The target is the TRAP-T-associated universal stress protein TeaD from Burkholderiales.

Target sequence: MYKKILVPLDASQTAQAAAEHAIALARECHAALRFLNVLDFSALVGVVPSIVQVTHGDARLLLDDWVGRATQWGLDASSVIAETGPEQPNVADAVVGAATDWGADLIAIGSHGRSGVRHLVLGSVAEAVARASSVPVLIVHP

Starting nanobody, numbered sequentially along the chain: QVQLQESGGGLVQAGGSLRLSCAASGSDFIPNFMGWYRQAPGKQREFVAISGLYAELYAGSVKGRFTISRDNAKNTVYLQMNSLEPEDTAVYYCNVPVDGKEYWGQGTQVTVSA

Predicted starting complex, target first:
């Protein structure tokens, strides 16, 4: 059914639940997985080189961990880091762009991100991805 | 508003060790970044170390001697300082950048005697 599943990640519990679910789904479908972390520097005023470097380090370690987990199940897994910028000015645009660039046929995303708002059923990034995506979006609640 | 409380400074002989702590309060989330800067008398504040959620980065002058770590349950960052040298004498400041703002502690004095 699905062949290429994009999994946006951050360090949140909801993103980890989504990644675990996506691994289970990819095993059933024999799908390839791509884990994505989006670096959103638009919210950081006066970005300091040390913050940029450690942010890339965090992203690499997070992504390598999940690729390793998927690979332990025999899955075809890869990762990519994307940054917000002129062509993708927000996180959701970067997610949809990464899905298009890779040819994903499913995006699996957590219901809330790192900054989750507990009073809402769906976080702003997940809502925006679902609205903008040209492929199915699987929203995972923890 | 994030409020920062440093502790653990003091006087130590060269070759000794100290452990600095900085507790962040006034926030119900785990900061993405927690770090340490220092300022010696008559000098500009300089970068020492920063911790992301997983990764760490050190200034070249302290790499191999200092170790940054964090306890996310307590929103606390630590700086373990080993093999201290007189040149490490400075006021050490905790730094937590959140949402484009930088929060700083009041500083803790570290003095390394020969």
């Amino acid at each position: 059914m699905y062949k290429k599943i994009l999994v946006p990640l951050d360090a949140s519990q909801t993103a980890q639940a989504a990644a675990e679910h996506a691994i289970a789904l990819a095993r059933e479908c024999h799908a390839a997985l791509r884990f994505l972390n989006v670096l959103d520097f638009s919210a950081l005023v006066g970005v300091v080189p040390s913050i940029v470097q450690v942010t890339h380090g965090d992203a690499r370690l997070l992504l390598d961990d999940w690729v390793g987990r998927a690979t332990q199940w025999g899955l075809d897994a890869s990762s990519v880091i994307a940054e917000t910028g002129p062509e993708q000015p927000n996180v959701a645009d970067a997610v949809v762009g990464a899905a298009t660039d890779w040819g994903a046929d499913l995006i699996a995303i957590g219901s809330h991100g790192r900054s989750g708002v507990r009073h809402l059923v769906l976080g702003s990034v997940a809502e925006a991805v679902a609205r903008a995506s040209s492929v199915p979006v699987l929203i995972v609640h923890p | 508003q994030v409020q920062l409380q440093e502790s653990g400074g003091g006087l130590v002989q060269a070759g000794g060790s100290l452990r600095l702590s900085c507790a962040a309060s006034g926030s119900d989330f785990i900061p993405n970044f927690m770090g340490w800067y220092r300022q010696a008398p008559g000098k500009q504040r300089e970068f020492v170390a920063i911790s992301g959620l997983y990764a760490e980065l050190y200034a070249g002058s302290v790499k191999g001697r200092f170790t940054i770590s964090r306890d996310n349950a307590k929103n606390t960052v630590y700086l373990q300082m080993n093999s201290l040298e007189p040149e490490d004498t400075a006021v050490y400041y905790c730094n937590v950048p959140v949402d484009g703002k930088e929060y700083w502690g009041q500083g803790t004095q570290v003095t390394v005697s020969a």

All structures and binding effects described here are predicted by computation, and none is measured in the laboratory.

The first step is F33->D in the binder's CDR1, and predicted affinity falls sharply relative to the starting design. F33 rests against I51, V54 and T55 on a target helix, whereas the aspartate variant has no reliable docking position. A charge on this largely nonpolar patch would probably give up water and find little to compensate.

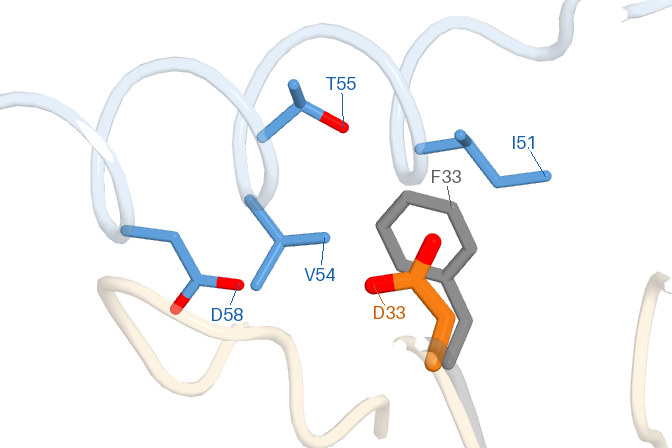
F33->D overlaid on the parent's pose near target I51, V54, T55 and D58, with the old side chain gray, the new one orange and target residues blue. Each close-up shows one of several predicted models, with close polar atoms joined by dashes; the text goes by what most predictions agree on, which may be fewer bonds.

The binder bearing P31->Y, also in CDR1, is predicted to underperform the parent, still the starting design. P31 makes no consistent contact with the target, so lost contacts cannot explain why the tyrosine variant docks uncertainly. The proline may help by restraining the loop.

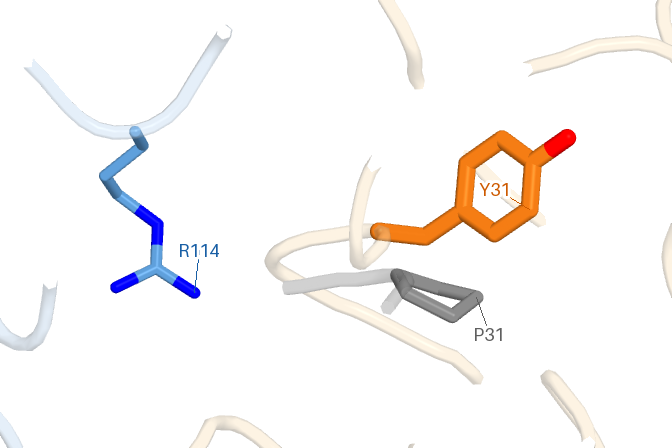
P31->Y, shown with target R114.

With Y54->S installed in CDR2, the nanobody is expected to be a far inferior binder. Its Y54 lies against target A11, D58, L61 and L62, and hydrogen-bonds to D58 through its backbone. With serine, no convincing complex emerges. That backbone bond remains chemically possible, so the likelier loss is the broad ring covering the target's leucines.

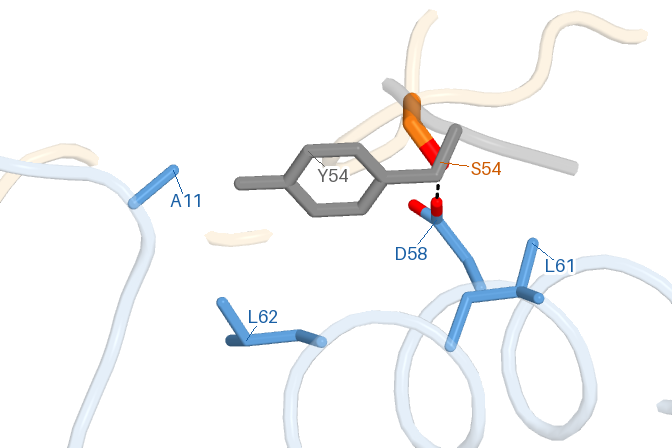
Y54->S, with target A11, D58, L61 and L62.

Computed affinity after L57->F in CDR2 is about the same as the parent's. Phenylalanine leans on target S50 and Q53 just as leucine does. Nearby, binder I50 picks up target S50 while binder F33 loses target T55. The site apparently accepts a larger hydrocarbon without rewarding it, and the parent keeps leucine.

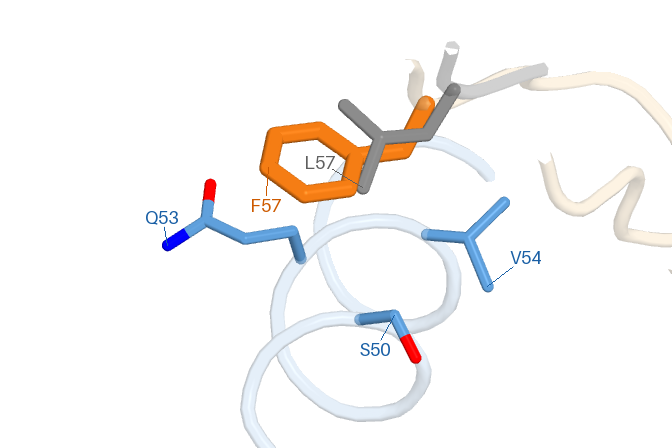
L57->F, with target S50, Q53 and V54.

The variant carrying N32->W in CDR1 does much worse than the parent in the prediction. Binder N32 hydrogen-bonds to target R114, and the tryptophan version cannot be placed with confidence. An indole cannot accept that bond as an amide does, and its bulk may also crowd the loop.

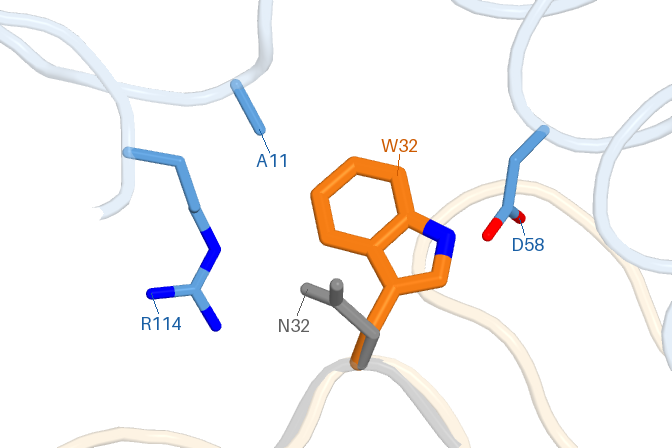
N32->W overlaid on the parent's pose, with target A11, D58 and R114.

With I30->Y in CDR1, the model again gives a much poorer binder. I30 only grazes target R114, yet tyrosine leaves the binding mode unresolved. So light a contact hardly accounts for the loss, and I suspect the loop accommodates a large ring badly.

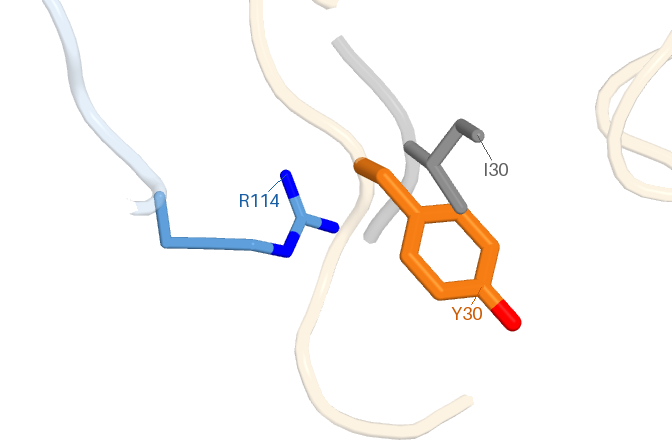
I30->Y overlaid on the parent's pose, with target R114.

Following S51->Y in CDR2, predicted affinity drops steeply. The binder's serine just brushes target V54, and the tyrosine variant finds no dependable pose. The contacts say little here, though a much larger side chain could disturb the base of the loop that presents binder Y54.

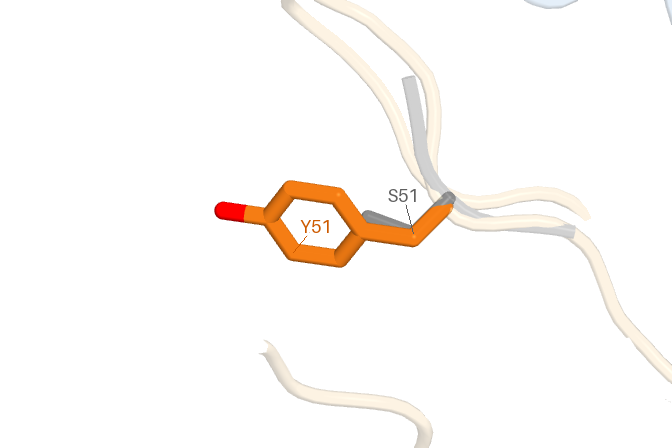
S51->Y overlaid on the parent's pose, with no target residue close enough to draw.

The binder bearing Y54->N is computed to fall far short of the parent. The tyrosine's contacts with target A11, D58, L61 and L62 give way to an ill-defined complex. Asparagine and serine are both small and polar, and together they suggest that this CDR2 position needs substantial nonpolar surface.

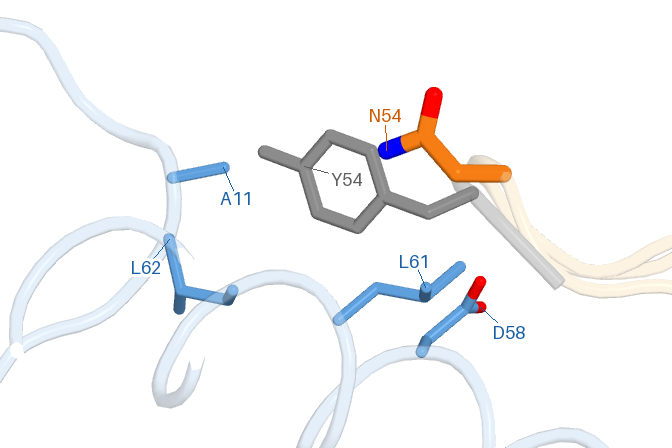
Y54->N, with target A11, D58, L61 and L62.

With A55->L installed next door, we get a markedly weaker predicted binder. Alanine sits against target G57 and D58, with a backbone hydrogen bond to D58, and the leucine variant has no trustworthy pose. A glycine lets a partner come very close to a helix, and a branched side chain may fit that approach poorly in this parent.

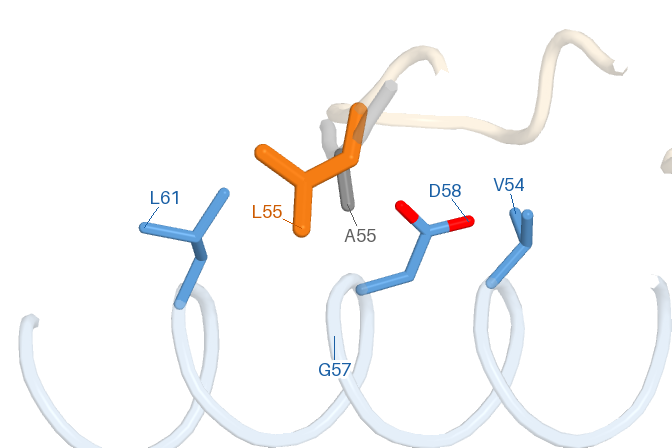
A55->L, with target V54, G57, D58 and L61.

Modelled affinity increases with I30->P in CDR1. The isoleucine's glancing touch on target R114 goes, and proline makes no persistent contact of its own, so the contacts do not explain the gain. Proline restricts the backbone and, beside binder P31, may favor a useful loop shape in a way tyrosine does not. This variant becomes the parent.

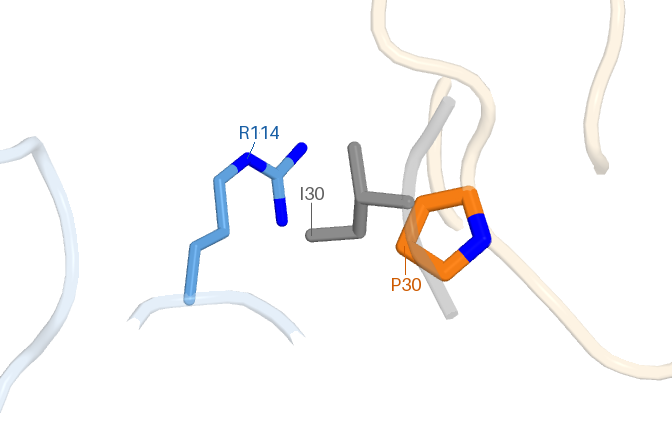
I30->P, shown with target R114.

The binder bearing L57->H is predicted to perform far below this new parent. Leucine packs against target S50 and Q53, while histidine yields no credible docking. Since phenylalanine was tolerated, albeit in the earlier parent, the ring's polarity is a likelier problem than its size.

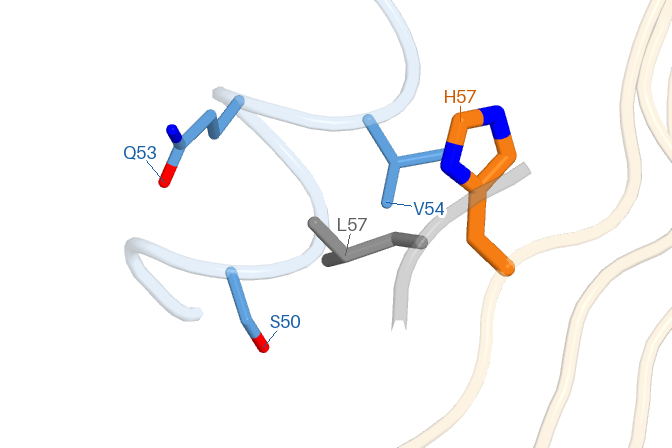
L57->H, with target S50, Q53 and V54.

With F33->V installed in CDR1, the nanobody is expected to be a superior binder. Phenylalanine reaches target I51, V54 and T55; valine touches only V54, and binder P30 gains a backbone hydrogen bond to target R114. A smaller side chain may let the surfaces settle together more comfortably while preserving the nonpolar character that aspartate lacks. V33 joins P30 in the parent.

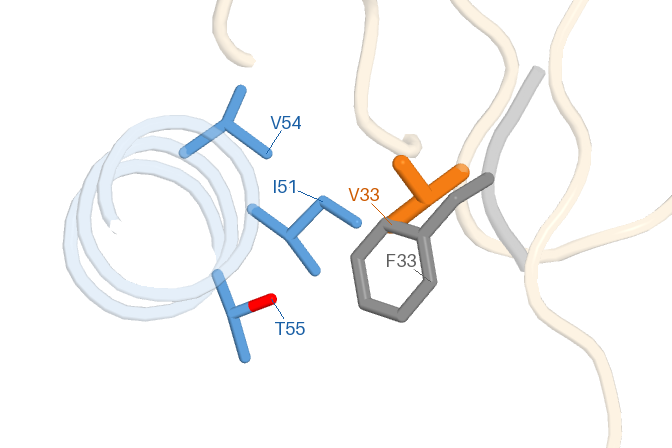
F33->V, with target I51, V54 and T55.

Predicted affinity rises after E102->V in CDR3. Glutamate only skims target V48 and I51, whereas valine nestles against target L44, G46 and I51 and forms a backbone-to-backbone hydrogen bond with V45. Binder G100 also pairs with the V45 backbone, and framework Y37 meets target V48. In exchange, binder P30 loses its bond to target R114 and binder L57 leaves target S50.

This target loop is hydrophobic, a poor neighbor for a carboxylate. Valine suits it and also favors an extended backbone, which plausibly helps the two chains pair. The replacement is carried forward with P30 and V33.

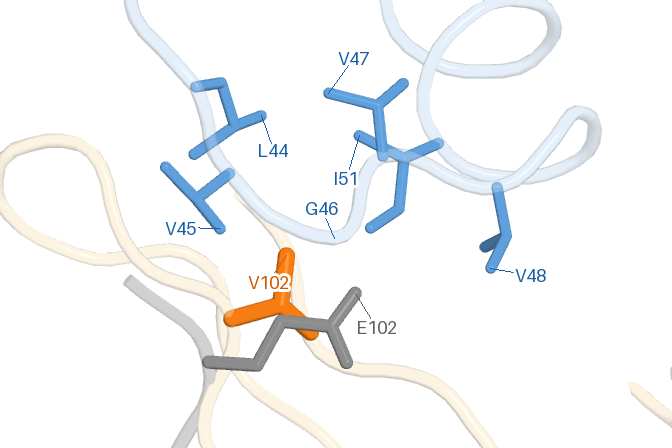
E102->V, with target L44, V45, G46, V47, V48 and I51.

The variant bearing V102->T badly underperforms that parent in the calculation. Valine's packing on target L44, G46 and I51 and its backbone bond to V45 give way to an uncertain pose. Threonine has nearly the same shape, with a hydroxyl in place of one methyl, so the comparison points to a need for nonpolar character at this CDR3 site.

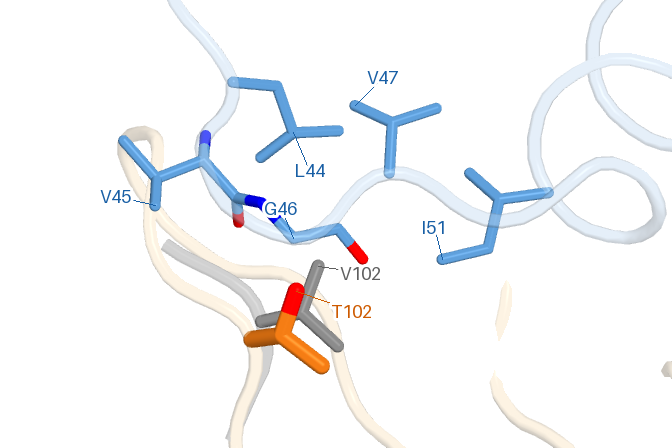
V102->T overlaid on the parent's pose, with target L44, V45, G46, V47 and I51.

With L57->Y in CDR2, the prediction is a greatly inferior binder. Leucine now rests on target Q53 and V54, and the tyrosine variant does not settle into a clear complex. The hydroxyl may be unwelcome, in keeping with histidine. Phenylalanine was tried before this contact shifted, however, so bulk could matter too.

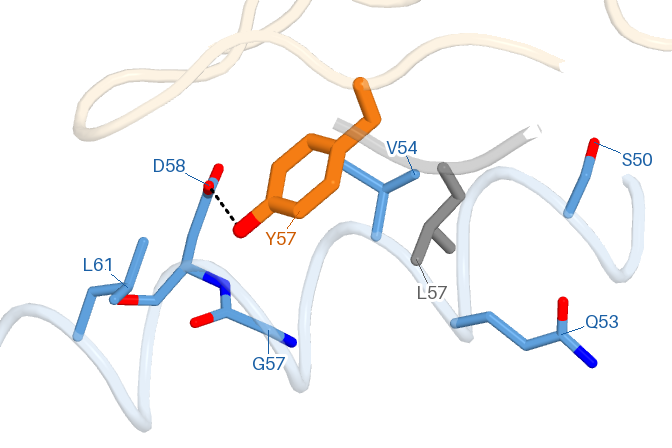
L57->Y, with target S50, Q53, V54, G57, D58 and L61.

Computed affinity is essentially maintained with A55->M in CDR2. Methionine keeps the backbone bond to target D58 and the contact with G57, and trades packing on D58 for V54 and L61. Its flexible, unbranched chain may find room that leucine cannot, although the parent has also changed since that step. The longer reach brings no clear benefit, and alanine stays.

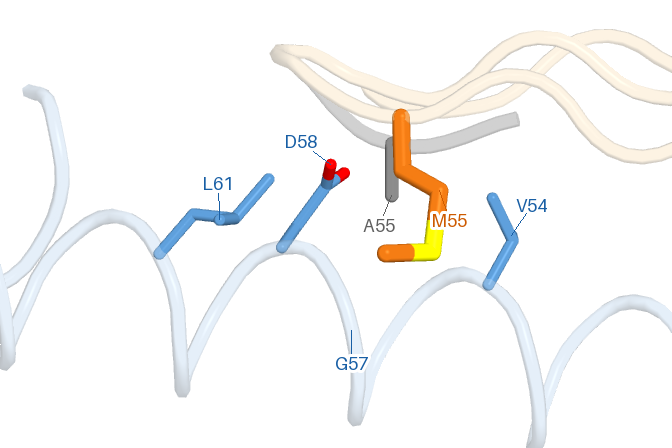
A55->M, with target V54, G57, D58 and L61.

The binder bearing L57->D is predicted to do far worse than the parent. Leucine's contacts with target Q53 and V54 are replaced by no well-defined interface. Aspartate is short and charged, a poor cover for a valine, and it fits the pattern that every side chain with a polar group tried here fares badly.

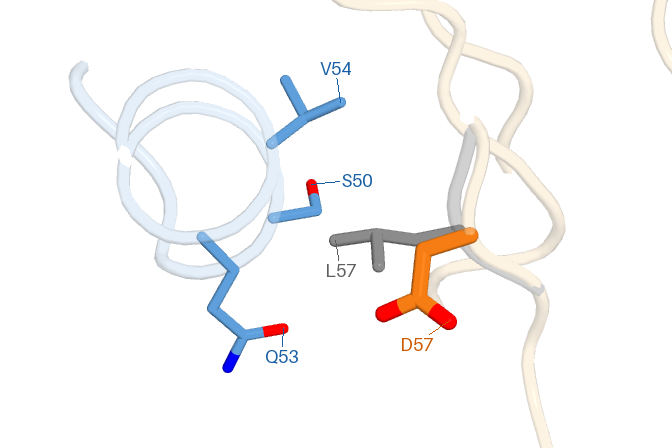
L57->D overlaid on the parent's pose, with target S50, Q53 and V54.

The best design overall combines I30->P, F33->V and E102->V. It is predicted to bind far better than the starting nanobody, and its interface is modelled with confidence.

Final sequence: QVQLQESGGGLVQAGGSLRLSCAASGSDFPPNVMGWYRQAPGKQREFVAISGLYAELYAGSVKGRFTISRDNAKNTVYLQMNSLEPEDTAVYYCNVPVDGKVYWGQGTQVTVSA

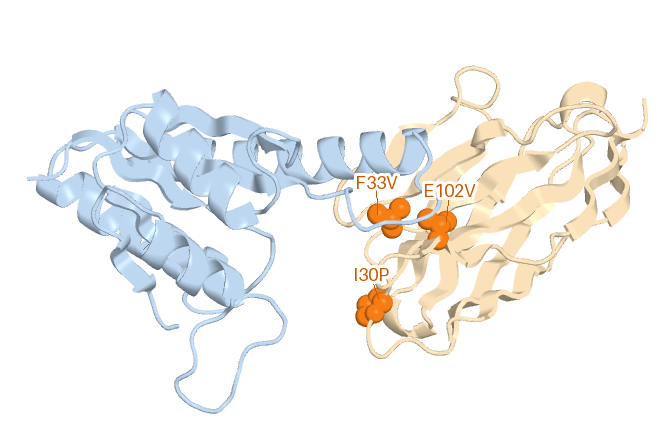
The whole final complex, with the target pale blue, the binder pale orange and the side chains that differ from the start as orange spheres.

What the predictions favor against TeaD is mostly nonpolar packing, supported by backbone hydrogen bonds, along the target's helical stretch from S50 to L62 and the loop before it. In CDR2, the binder's L53, Y54 and A55 all bond to target D58 through their backbones. Position 54 is best served, among the residues tried, by the large tyrosine ring against target A11, L61 and L62. Alanine suffices at binder position 55, with methionine tolerated, and position 57 prefers a hydrocarbon side chain such as leucine.

Binder V33 and I50 meet target V54, with compact valine favored over phenylalanine at 33. The framework contributes too, as Y37 packs on target V48 and hydrogen-bonds to S50, which F47 also touches. In CDR3, P97 and V102 cover target L44 and I51, while G100 and V102 pair with the backbone of target V45. Position 102 wants a nonpolar side chain such as valine, and proline is favored at 30, perhaps for loop shape.

The predictions argue against a charge at binder position 33, polar groups at 57 or 102, small polar residues at 54, and leucine at 55, at least in the starting background. They also disfavor large aromatics at 30, 31, 32 and 51, even where the original residue has little or no contact with the target.